# A helical minibinder against DNA polymerase III subunit chi

The starting design is a 63-residue minibinder that rests its second and third helices against the chi subunit of DNA polymerase III from Burkholderiales. Every structure and every statement about binding here comes from computation rather than measurement.

Target sequence: MTEVEFHVNVPDRLQYACRLLRKASRKGFRVAVTGSPATLNELDRHLWRFEAEEFLPHVRVASAGVESSGQRRSPVWLVDEASLGVELAVLVNLGDQLASGFEGYRRLIEVVSDDDTERDAGRQRWKQYLARGYAPRKHEVAS

Starting binder: MTLDELAERIKEVARKVYGNTKTLEKLEDELDIAAEEKDEEYYEFIKKSALEFLERLEEKAKQ

The two are predicted to dock like this:
Amino acid sequence: MTEVEFHVNVPDRLQYACRLLRKASRKGFRVAVTGSPATLNELDRHLWRFEAEEFLPHVRVASAGVESSGQRRSPVWLVDEASLGVELAVLVNLGDQLASGFEGYRRLIEVVSDDDTERDAGRQRWKQYLARGYAPRKHEVAS
Amino acid sequence: MTLDELAERIKEVARKVYGNTKTLEKLEDELDIAAEEKDEEYYEFIKKSALEFLERLEEKAKQ
């Protein structure tokens, strides 16, 4: 059953996501990210602009799937739908809704900012996980 | 441009932006691996990724 973890009080979700993805990649994990098209576009640009201290390849994956065996080896997939990245086993959700298809992943990380609207959406997702029989855990992000 | 040439250009620009290239060891390893593998699709993917990385570095160097 998917392990659900909420990372809460995140002041900058995109910067936090970049650091999380780099840490996971260093540990050998491959990570799929879901969110709105606008959020994924911003993350794509942020990953290439993020201080240039670490080379972190990533690929945007649309409904047709990855385009080549080379892209399939990418440590990070920005997926239009969660079902597209299940082979990576770890999902980071930057969207406001439950990511349809999250049940296929071993781990799911929900990233929730300190913004009141995003906190409310995060609380609703937490309740939805509980209602579905998951036992989400909370990780409080400092500052 | 070969991956070796690309790596050297990335290091040159990184020295200008950050004053060192210490944090680029992972990039050098990945480029060396790509150059040694005979997987053309992986080679092209890494090359394209490194070119985009260089483009971002060059933009930062102009600021």
């Amino acid at each position: 059953m998917t392990e659900v973890e909420f990372h809460v009080n995140v002041p900058d979700r995109l910067q936090y996501a970049c650091r999380l993805l780099r840490k996971a990649s260093r540990k050998g994990f491959r990570v799929a990210v879901t969110g709105s098209p606008a959020t994924l576009n911003e993350l794509d640009r942020h990953l290439w602009r993020f201080e240039a201290e670490e080379f972190l390849p990533h690929v945007r994956v649309a409904s047709a799937g990855v385009e080549s065996s080379g892209q399939r080896r990418s440590p990070v997939w920005l997926v239009d739908e969660a079902s597209l990245g299940v082979e990576l086993a770890v999902l980071v959700n930057l969207g406001d809704q439950l990511a349809s298809g999250f049940e296929g992943y071993r781990r799911l990380i929900e990233v929730v900012s300190d913004d009141d609207t995003e906190r409310d959406a995060g609380r609703q997702r937490w309740k939805q996980y509980l209602a579905r029989g998951y036992a989400p855990r909370k990780h409080e992000v400092a500052s | 441009m070969t991956l070796d040439e690309l790596a050297e250009r990335i290091k040159e620009v990184a020295r200008k932006v950050y004053g060192n290239t210490k944090t680029l060891e992972k990039l050098e390893d990945e480029l060396d691996i790509a150059a040694e593998e005979k997987d053309e699709e992986y080679y092209e993917f890494i090359k394209k990724s490194a070119l985009e990385f260089l483009e971002r570095l060059e933009e930062k160097a102009k600021q």

The binder's Leu27, Ser49, Ala50 and Phe53 gather around Phe55 in a target loop, while its Glu52, Phe53 and Arg56 lie against target Trp48. Binder Phe45 covers target Pro57, Gly70, Gln71 and Ser74. On one flank, binder Glu37 and Asp39 form salt bridges with target Arg73; on the other, binder Thr23 and Lys26 meet target Glu53 and Glu54.

Each mutant is built on and compared with the template, the best design so far.

## 1. Ile46 to Gln

Changing Ile46 to Gln in helix 3 is expected to reduce affinity. The isoleucine only grazes target Phe55 and Pro57, yet the mutant cannot be placed reliably on the target. A polar amide may be ill suited to the space beside these two nonpolar rings.

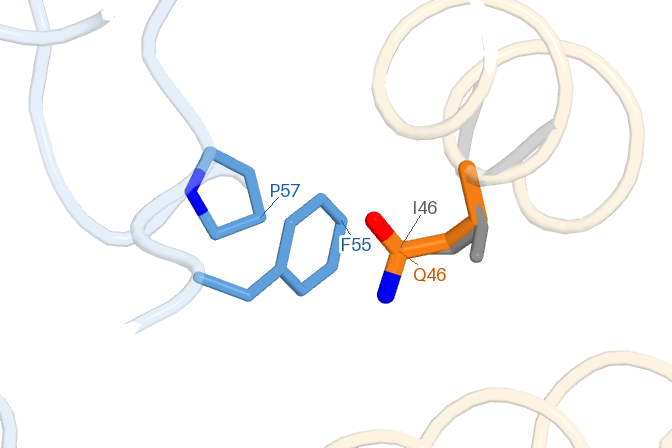
Ile46 to Gln, overlaid on the template's pose near target Phe55 and Pro57, with the old side chain gray, the new one orange and target residues blue. Dashes in these pictures mark polar contacts in a single prediction; the text counts only contacts that most of the models share.

## 2. Glu37 to Ser

The Glu37 to Ser mutant is predicted to bind worse. From the loop between helices 2 and 3, the glutamate forms a salt bridge with target Arg73. Serine is short and neutral, so loss of that pairing is a likely cause, although the mutant's pose is too uncertain to confirm it.

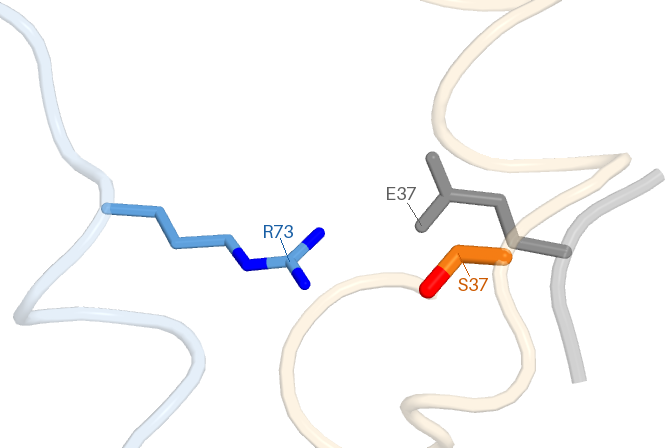
Glu37 to Ser, shown with target Arg73.

## 3. Thr23 to Lys

Mutating Thr23 to Lys in helix 2 leaves predicted binding about the same. Both residues rest against target Glu53. The added positive charge yields no salt bridge with it, and the template keeps threonine.

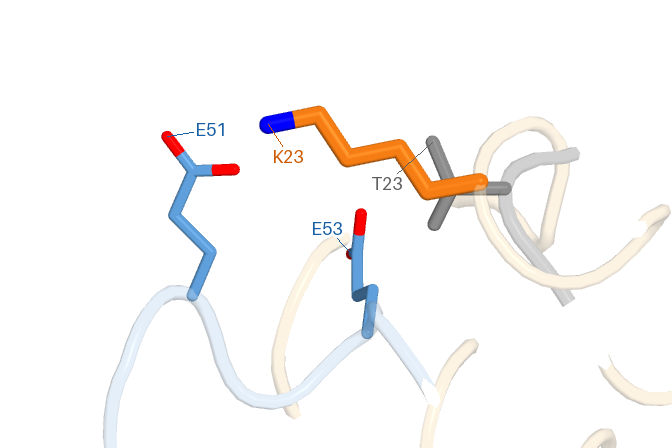
Thr23 to Lys beside target Glu51 and Glu53.

## 4. Ser49 to Val

Ser49 to Val, in helix 3, underperforms in silico. Serine touches target Phe55, whereas the valine mutant has no dependable pose. Valine branches close to the backbone, which may sit awkwardly in this helix at the interface.

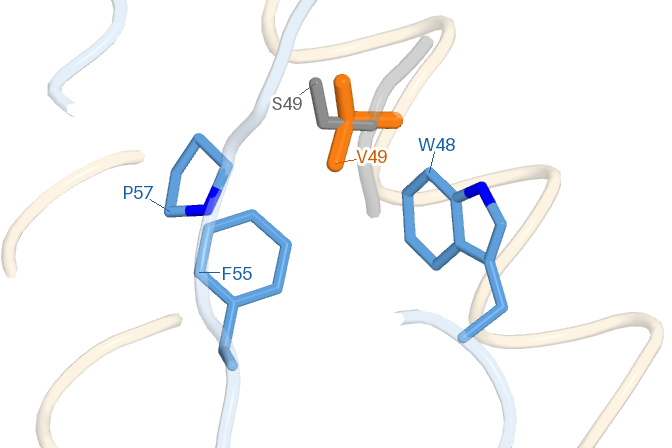
Ser49 to Val with target Trp48, Phe55 and Pro57.

## 5. Thr23 to Ser

No appreciable change in affinity is expected from Thr23 to Ser. Serine preserves the contact with target Glu53, as lysine does, suggesting a tolerant position. The starting design remains the template.

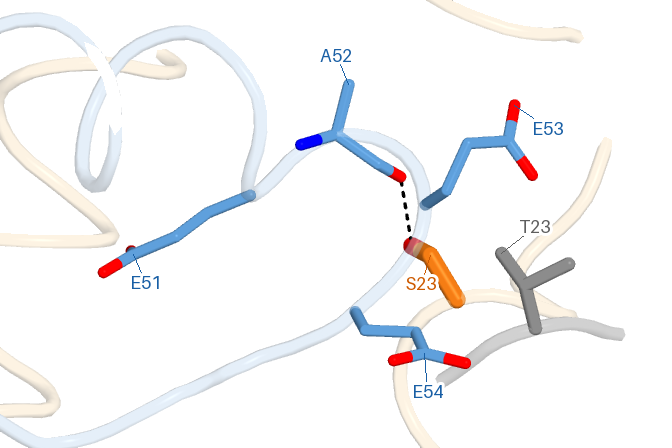
Thr23 to Ser alongside target residues Glu51 through Glu54.

## 6. Ala34 to Tyr

Ala34 to Tyr, in helix 2, gives a better predicted binder. Alanine makes no consistent contact, but tyrosine reaches target Phe55. Binder Leu31 now meets that ring too, and binder Ser49 gains target Pro57. The larger side chain probably helps enclose an exposed hydrophobic group, and this mutant becomes the template.

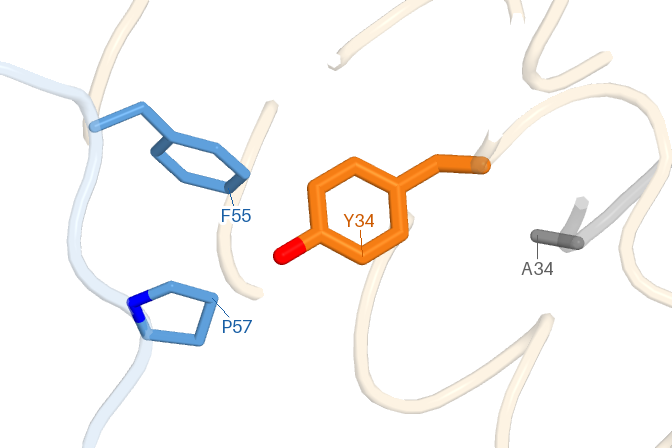
Ala34 to Tyr near target Phe55 and Pro57.

## 7. Ile46 to Leu

With Ile46 changed to Leu, the design is predicted to bind worse. Isoleucine in this template contacts target Phe55 and Pro57; leucine keeps only Phe55, and binder Leu31 and Tyr34 both lose that ring. Since the two residues are isomers, shape appears to matter here as well as hydrophobicity.

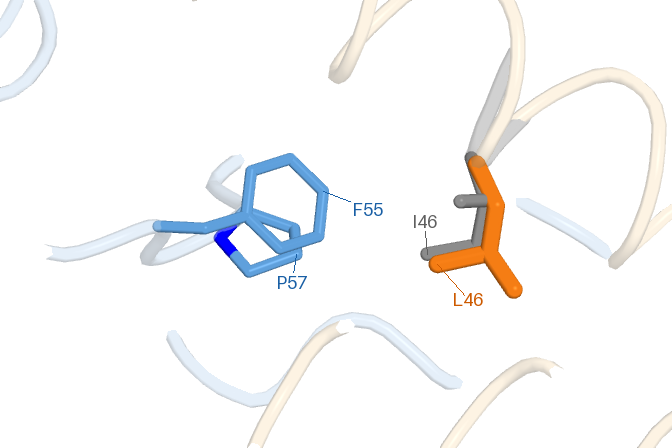
Ile46 to Leu with target Phe55 and Pro57.

## 8. Phe53 to Val

Phe53 to Val, in helix 3, is expected to reduce affinity sharply. The phenylalanine spans three target aromatics, Trp48, Phe50 and Phe55. Valine is presumably too short to do so, and no trustworthy arrangement of the complex emerges.

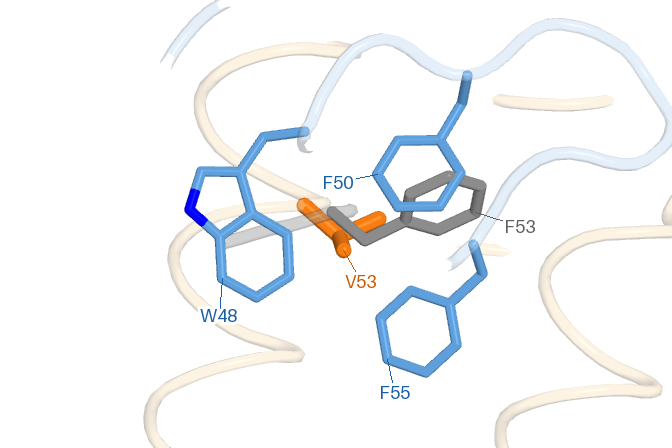
Phe53 to Val among target Trp48, Phe50 and Phe55.

## 9. Ala50 to Trp and Glu52 to Phe

Combining Ala50 to Trp with Glu52 to Phe in helix 3 produces a far poorer predicted binder. In the template, Ala50 lies against target Phe55 and Glu52 against target Trp48; the mutant's placement is unresolved. Tryptophan could overfill the space of a methyl group, but neither mutation is tested alone.

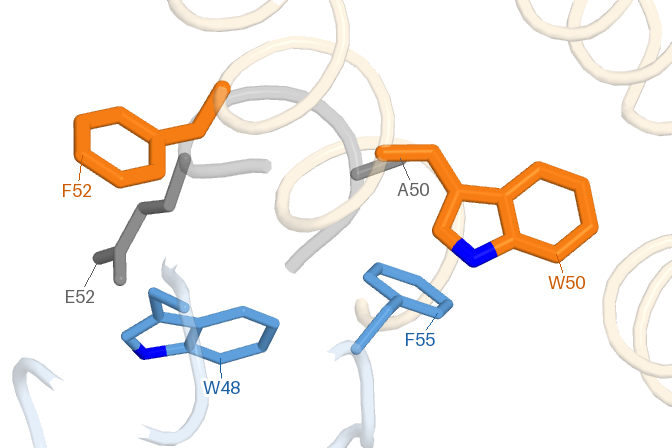
Ala50 to Trp and Glu52 to Phe, with target Trp48 and Phe55.

## 10. Ser49 to Trp

The Ser49 to Trp mutant underperforms badly in silico. Serine already touches target Trp48, Phe55 and Pro57, so there may be no room for a rigid indole. Crowding remains an inference, because the mutant lacks a credible pose.

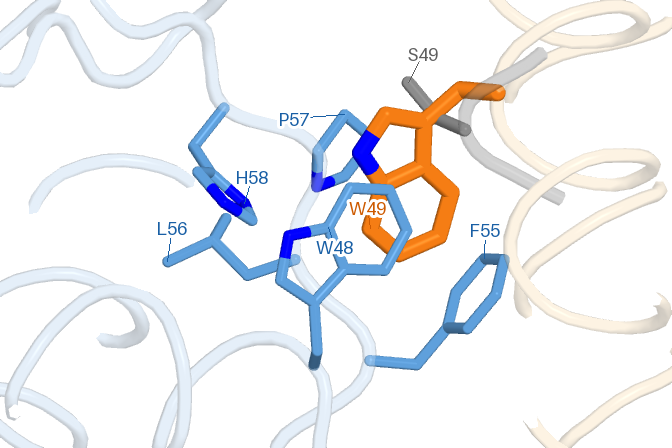
Ser49 to Trp beside target Trp48 and residues Phe55 through His58.

## 11. Phe45 to Ile

Much worse binding is predicted for Phe45 to Ile. This helix 3 ring covers target Pro57, His58, Gly70, Gln71 and Ser74, linking two stretches of chain. With isoleucine the binder finds no well-defined position, which suggests that a smaller, branched hydrocarbon cannot replace the broad ring.

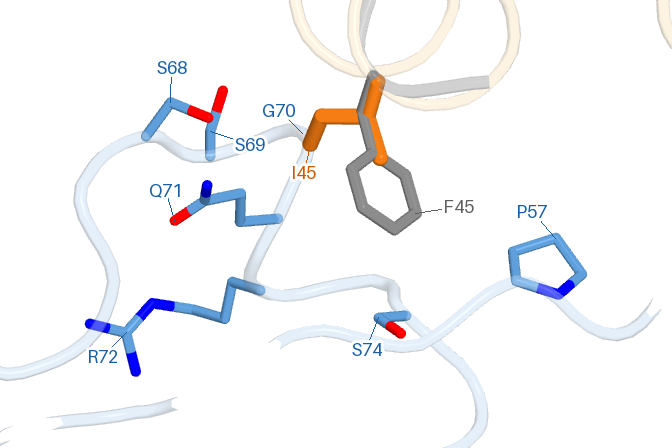
Phe45 to Ile, overlaid on the template's pose, with target residues including Pro57, Gly70, Gln71 and Ser74.

## 12. Glu30 to Ser and Ser49 to Gln

Together, Glu30 to Ser and Ser49 to Gln are expected to enhance affinity. In helix 2, Glu30 holds a negative charge near target Glu54; serine removes it, touches Glu54 and Phe55, and hydrogen-bonds to the Phe55 backbone. Gln49 retains the contacts with target Trp48, Phe55 and Pro57 and adds a hydrogen bond to the His58 backbone. Target Pro57 also gains binder Tyr34 while losing binder Phe45.

Unlike valine or tryptophan, glutamine is slender and flexible, which may let it reach the backbone through a narrow space. Either mutation could account for the gain, and both pass into the template.

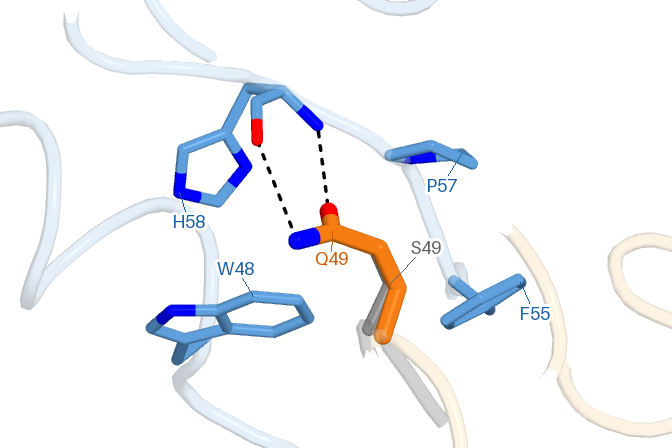
Ser49 to Gln with target Trp48, Phe55, Pro57 and His58.

## 13. Tyr42 to Phe

Tyr42 to Phe, early in helix 3, outperforms the template in silico. Both rings lie against target Gly70 and Arg73, and the distant binder Thr23 regains target Glu53. These contacts do not readily explain the benefit of removing the hydroxyl. Phe42 is carried forward.

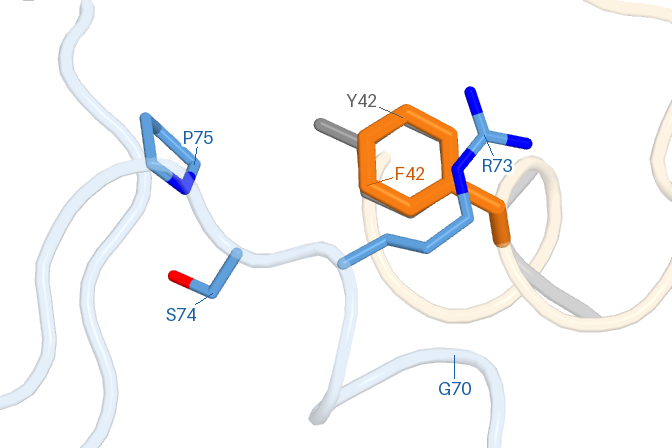
Tyr42 to Phe near target Gly70, Arg73, Ser74 and Pro75.

## 14. Arg56 to Glu

The charge reversal Arg56 to Glu, in helix 3, is predicted to bind better. Glutamate keeps the contact with target Trp48 and forms a salt bridge with target Arg49, so complementary charge is a plausible cause. Binder Tyr18 and Lys60 also gain hydrogen bonds to the backbone of target Ala52 and Arg49, respectively. Binder Glu52 comes near the like-charged target Asp44, apparently a tolerable cost. This mutant is the new template.

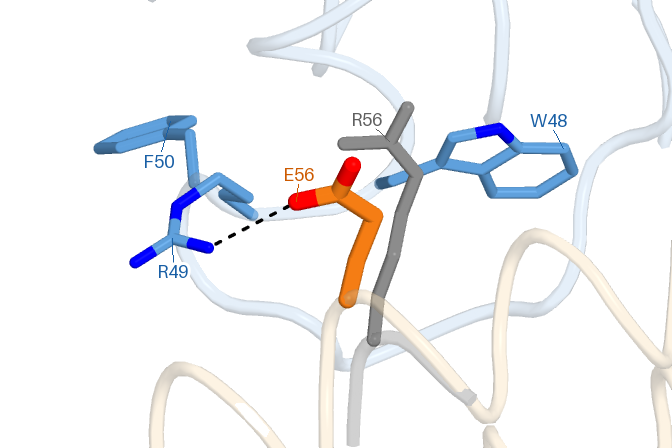
Arg56 to Glu with target Trp48, Arg49 and Phe50.

## 15. Tyr18 to Arg and Phe53 to Met

Pairing Tyr18 to Arg with Phe53 to Met gives a much poorer predicted binder. Tyr18, in helix 1, touches target Ala52 and bonds to its backbone, while arginine makes no lasting contact. Met53 keeps target Trp48 but gives up Ala52 and Phe55, and binder Glu41 loses its bond to the target Ser69 backbone. Both sites shed contacts, so this mutant alone cannot divide the blame.

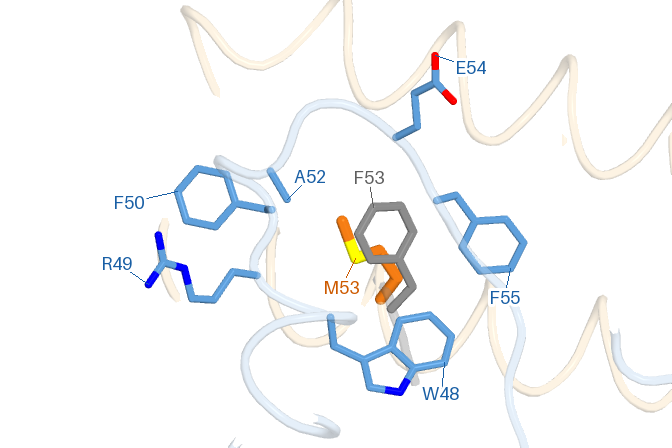
Phe53 to Met with target residues including Trp48, Ala52 and Phe55.

## 16. Ser30 to Tyr and Phe45 to His

A large reduction in affinity is expected from Ser30 to Tyr with Phe45 to His. Tyr30 touches target Phe55 and Pro57 but lacks serine's backbone hydrogen bond. His45 bonds to target Ser74 and keeps Gly70 and Gln71, while losing the nonpolar Pro57 and Val59.

Several binder residues gain contact with target Glu53, but the backbone-to-backbone bond between it and binder Leu27 disappears, as does the bond from binder Tyr18 to target Ala52. The new contacts seem a poor exchange, whichever mutation is responsible.

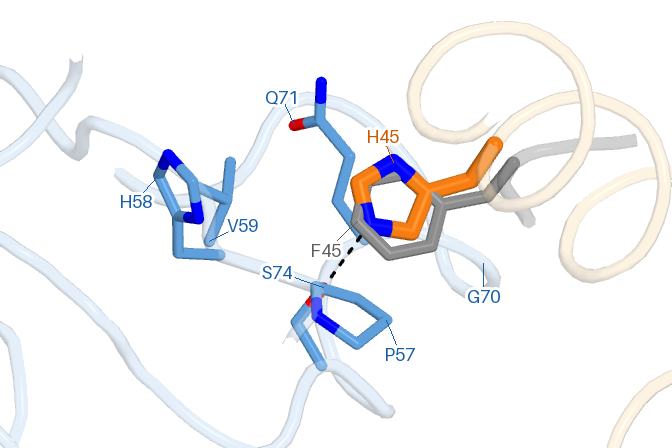
Phe45 to His with target Pro57, His58, Val59, Gly70, Gln71 and Ser74.

## 17. Phe42 to Trp and Phe53 to Ala

The mutant carrying Phe42 to Trp and Phe53 to Ala is predicted to bind far worse. Trp42 still meets target Gly70 and Arg73, whereas Ala53 retains only target Trp48. Binder Tyr18 shifts from target Ala52 to the Arg49 backbone, binder Leu27 loses its backbone bond, and binder Lys26 approaches the like-charged target Arg22. Removal of the Phe53 ring is a likely contributor, given mutant 8, though Trp42 may also matter.

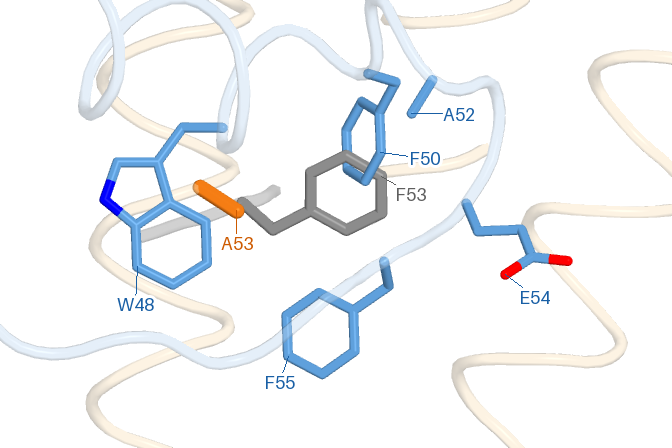
Phe53 to Ala with target Trp48, Phe50, Ala52, Glu54 and Phe55.

## 18. Tyr18 to Arg

On its own, Tyr18 to Arg greatly underperforms in silico. Both the packing and the hydrogen bond at target Ala52 vanish. Binder Leu27 loses its backbone bond to target Glu53, and both it and binder Ser30 leave target Glu54; new contacts from binder Phe53 and Leu57 do not compensate. Tyrosine may thus help hold the binder in register with this loop. Since this mutation suffices for a large loss, the cost of Met53 in mutant 15 remains unknown.

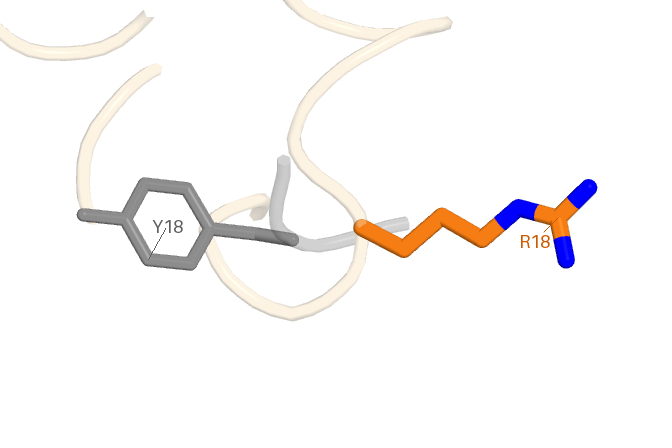
Tyr18 to Arg, with the template overlaid on the mutant's pose and no target residue near enough to draw.

## 19. Phe42 to Tyr

Reverting Phe42 to Tyr is expected to reduce affinity. Contacts with target Gly70 and Arg73 persist, and binder Glu56 even gains a salt bridge with target Arg45. The result agrees with mutant 13, though the contacts again leave it unexplained, and phenylalanine stays.

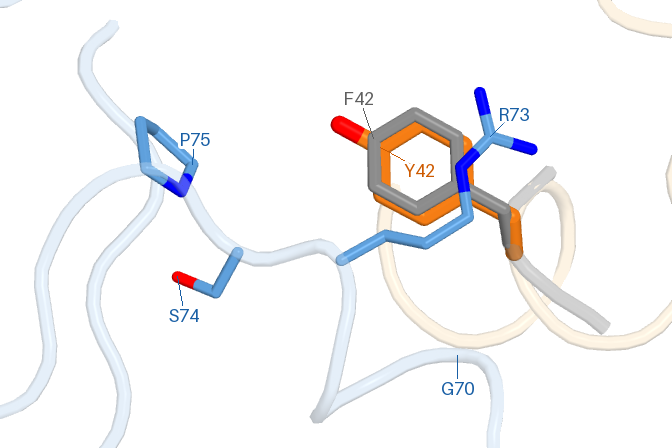
Phe42 to Tyr near target Gly70, Arg73, Ser74 and Pro75.

## The final design and what the target favors

Mutant 14 is the best overall and a far better predicted binder than the start, with a confidently modelled interface. It carries Glu30 to Ser, Ala34 to Tyr, Tyr42 to Phe, Ser49 to Gln and Arg56 to Glu.

Final binder: MTLDELAERIKEVARKVYGNTKTLEKLEDSLDIYAEEKDEEFYEFIKKQALEFLEELEEKAKQ

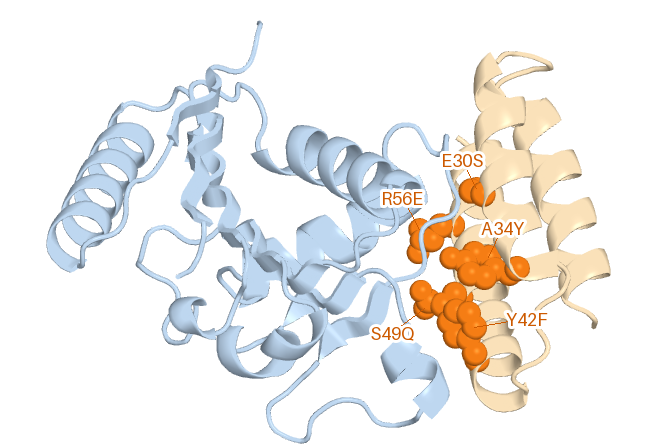
The final complex, with the target pale blue, the binder pale orange and side chains that differ from the start as orange spheres.

The predictions favor a hydrophobic enclosure for target Phe55 and Pro57, drawing on binder Leu31, Tyr34, Ile46 and Ala50. Two broad binder rings extend it: Phe53 toward target Trp48, and Phe45 toward target Gly70 and Gln71. At binder position 42, phenylalanine is preferred to tyrosine.

Around this core, the favored design hydrogen-bonds to the target backbone through Tyr18, Ser30 and Gln49, the last two introduced only as a pair. Acidic binder residues at 37 and 56 complement target Arg73 and Arg49, while position 23 accepts threonine, serine or lysine.

The binder changes to avoid, according to the predictions, are smaller aliphatic residues at 45 or 53, arginine at 18, serine at 37, glutamine or leucine at 46, valine or tryptophan at 49, and large aromatics at 50 and 52 together.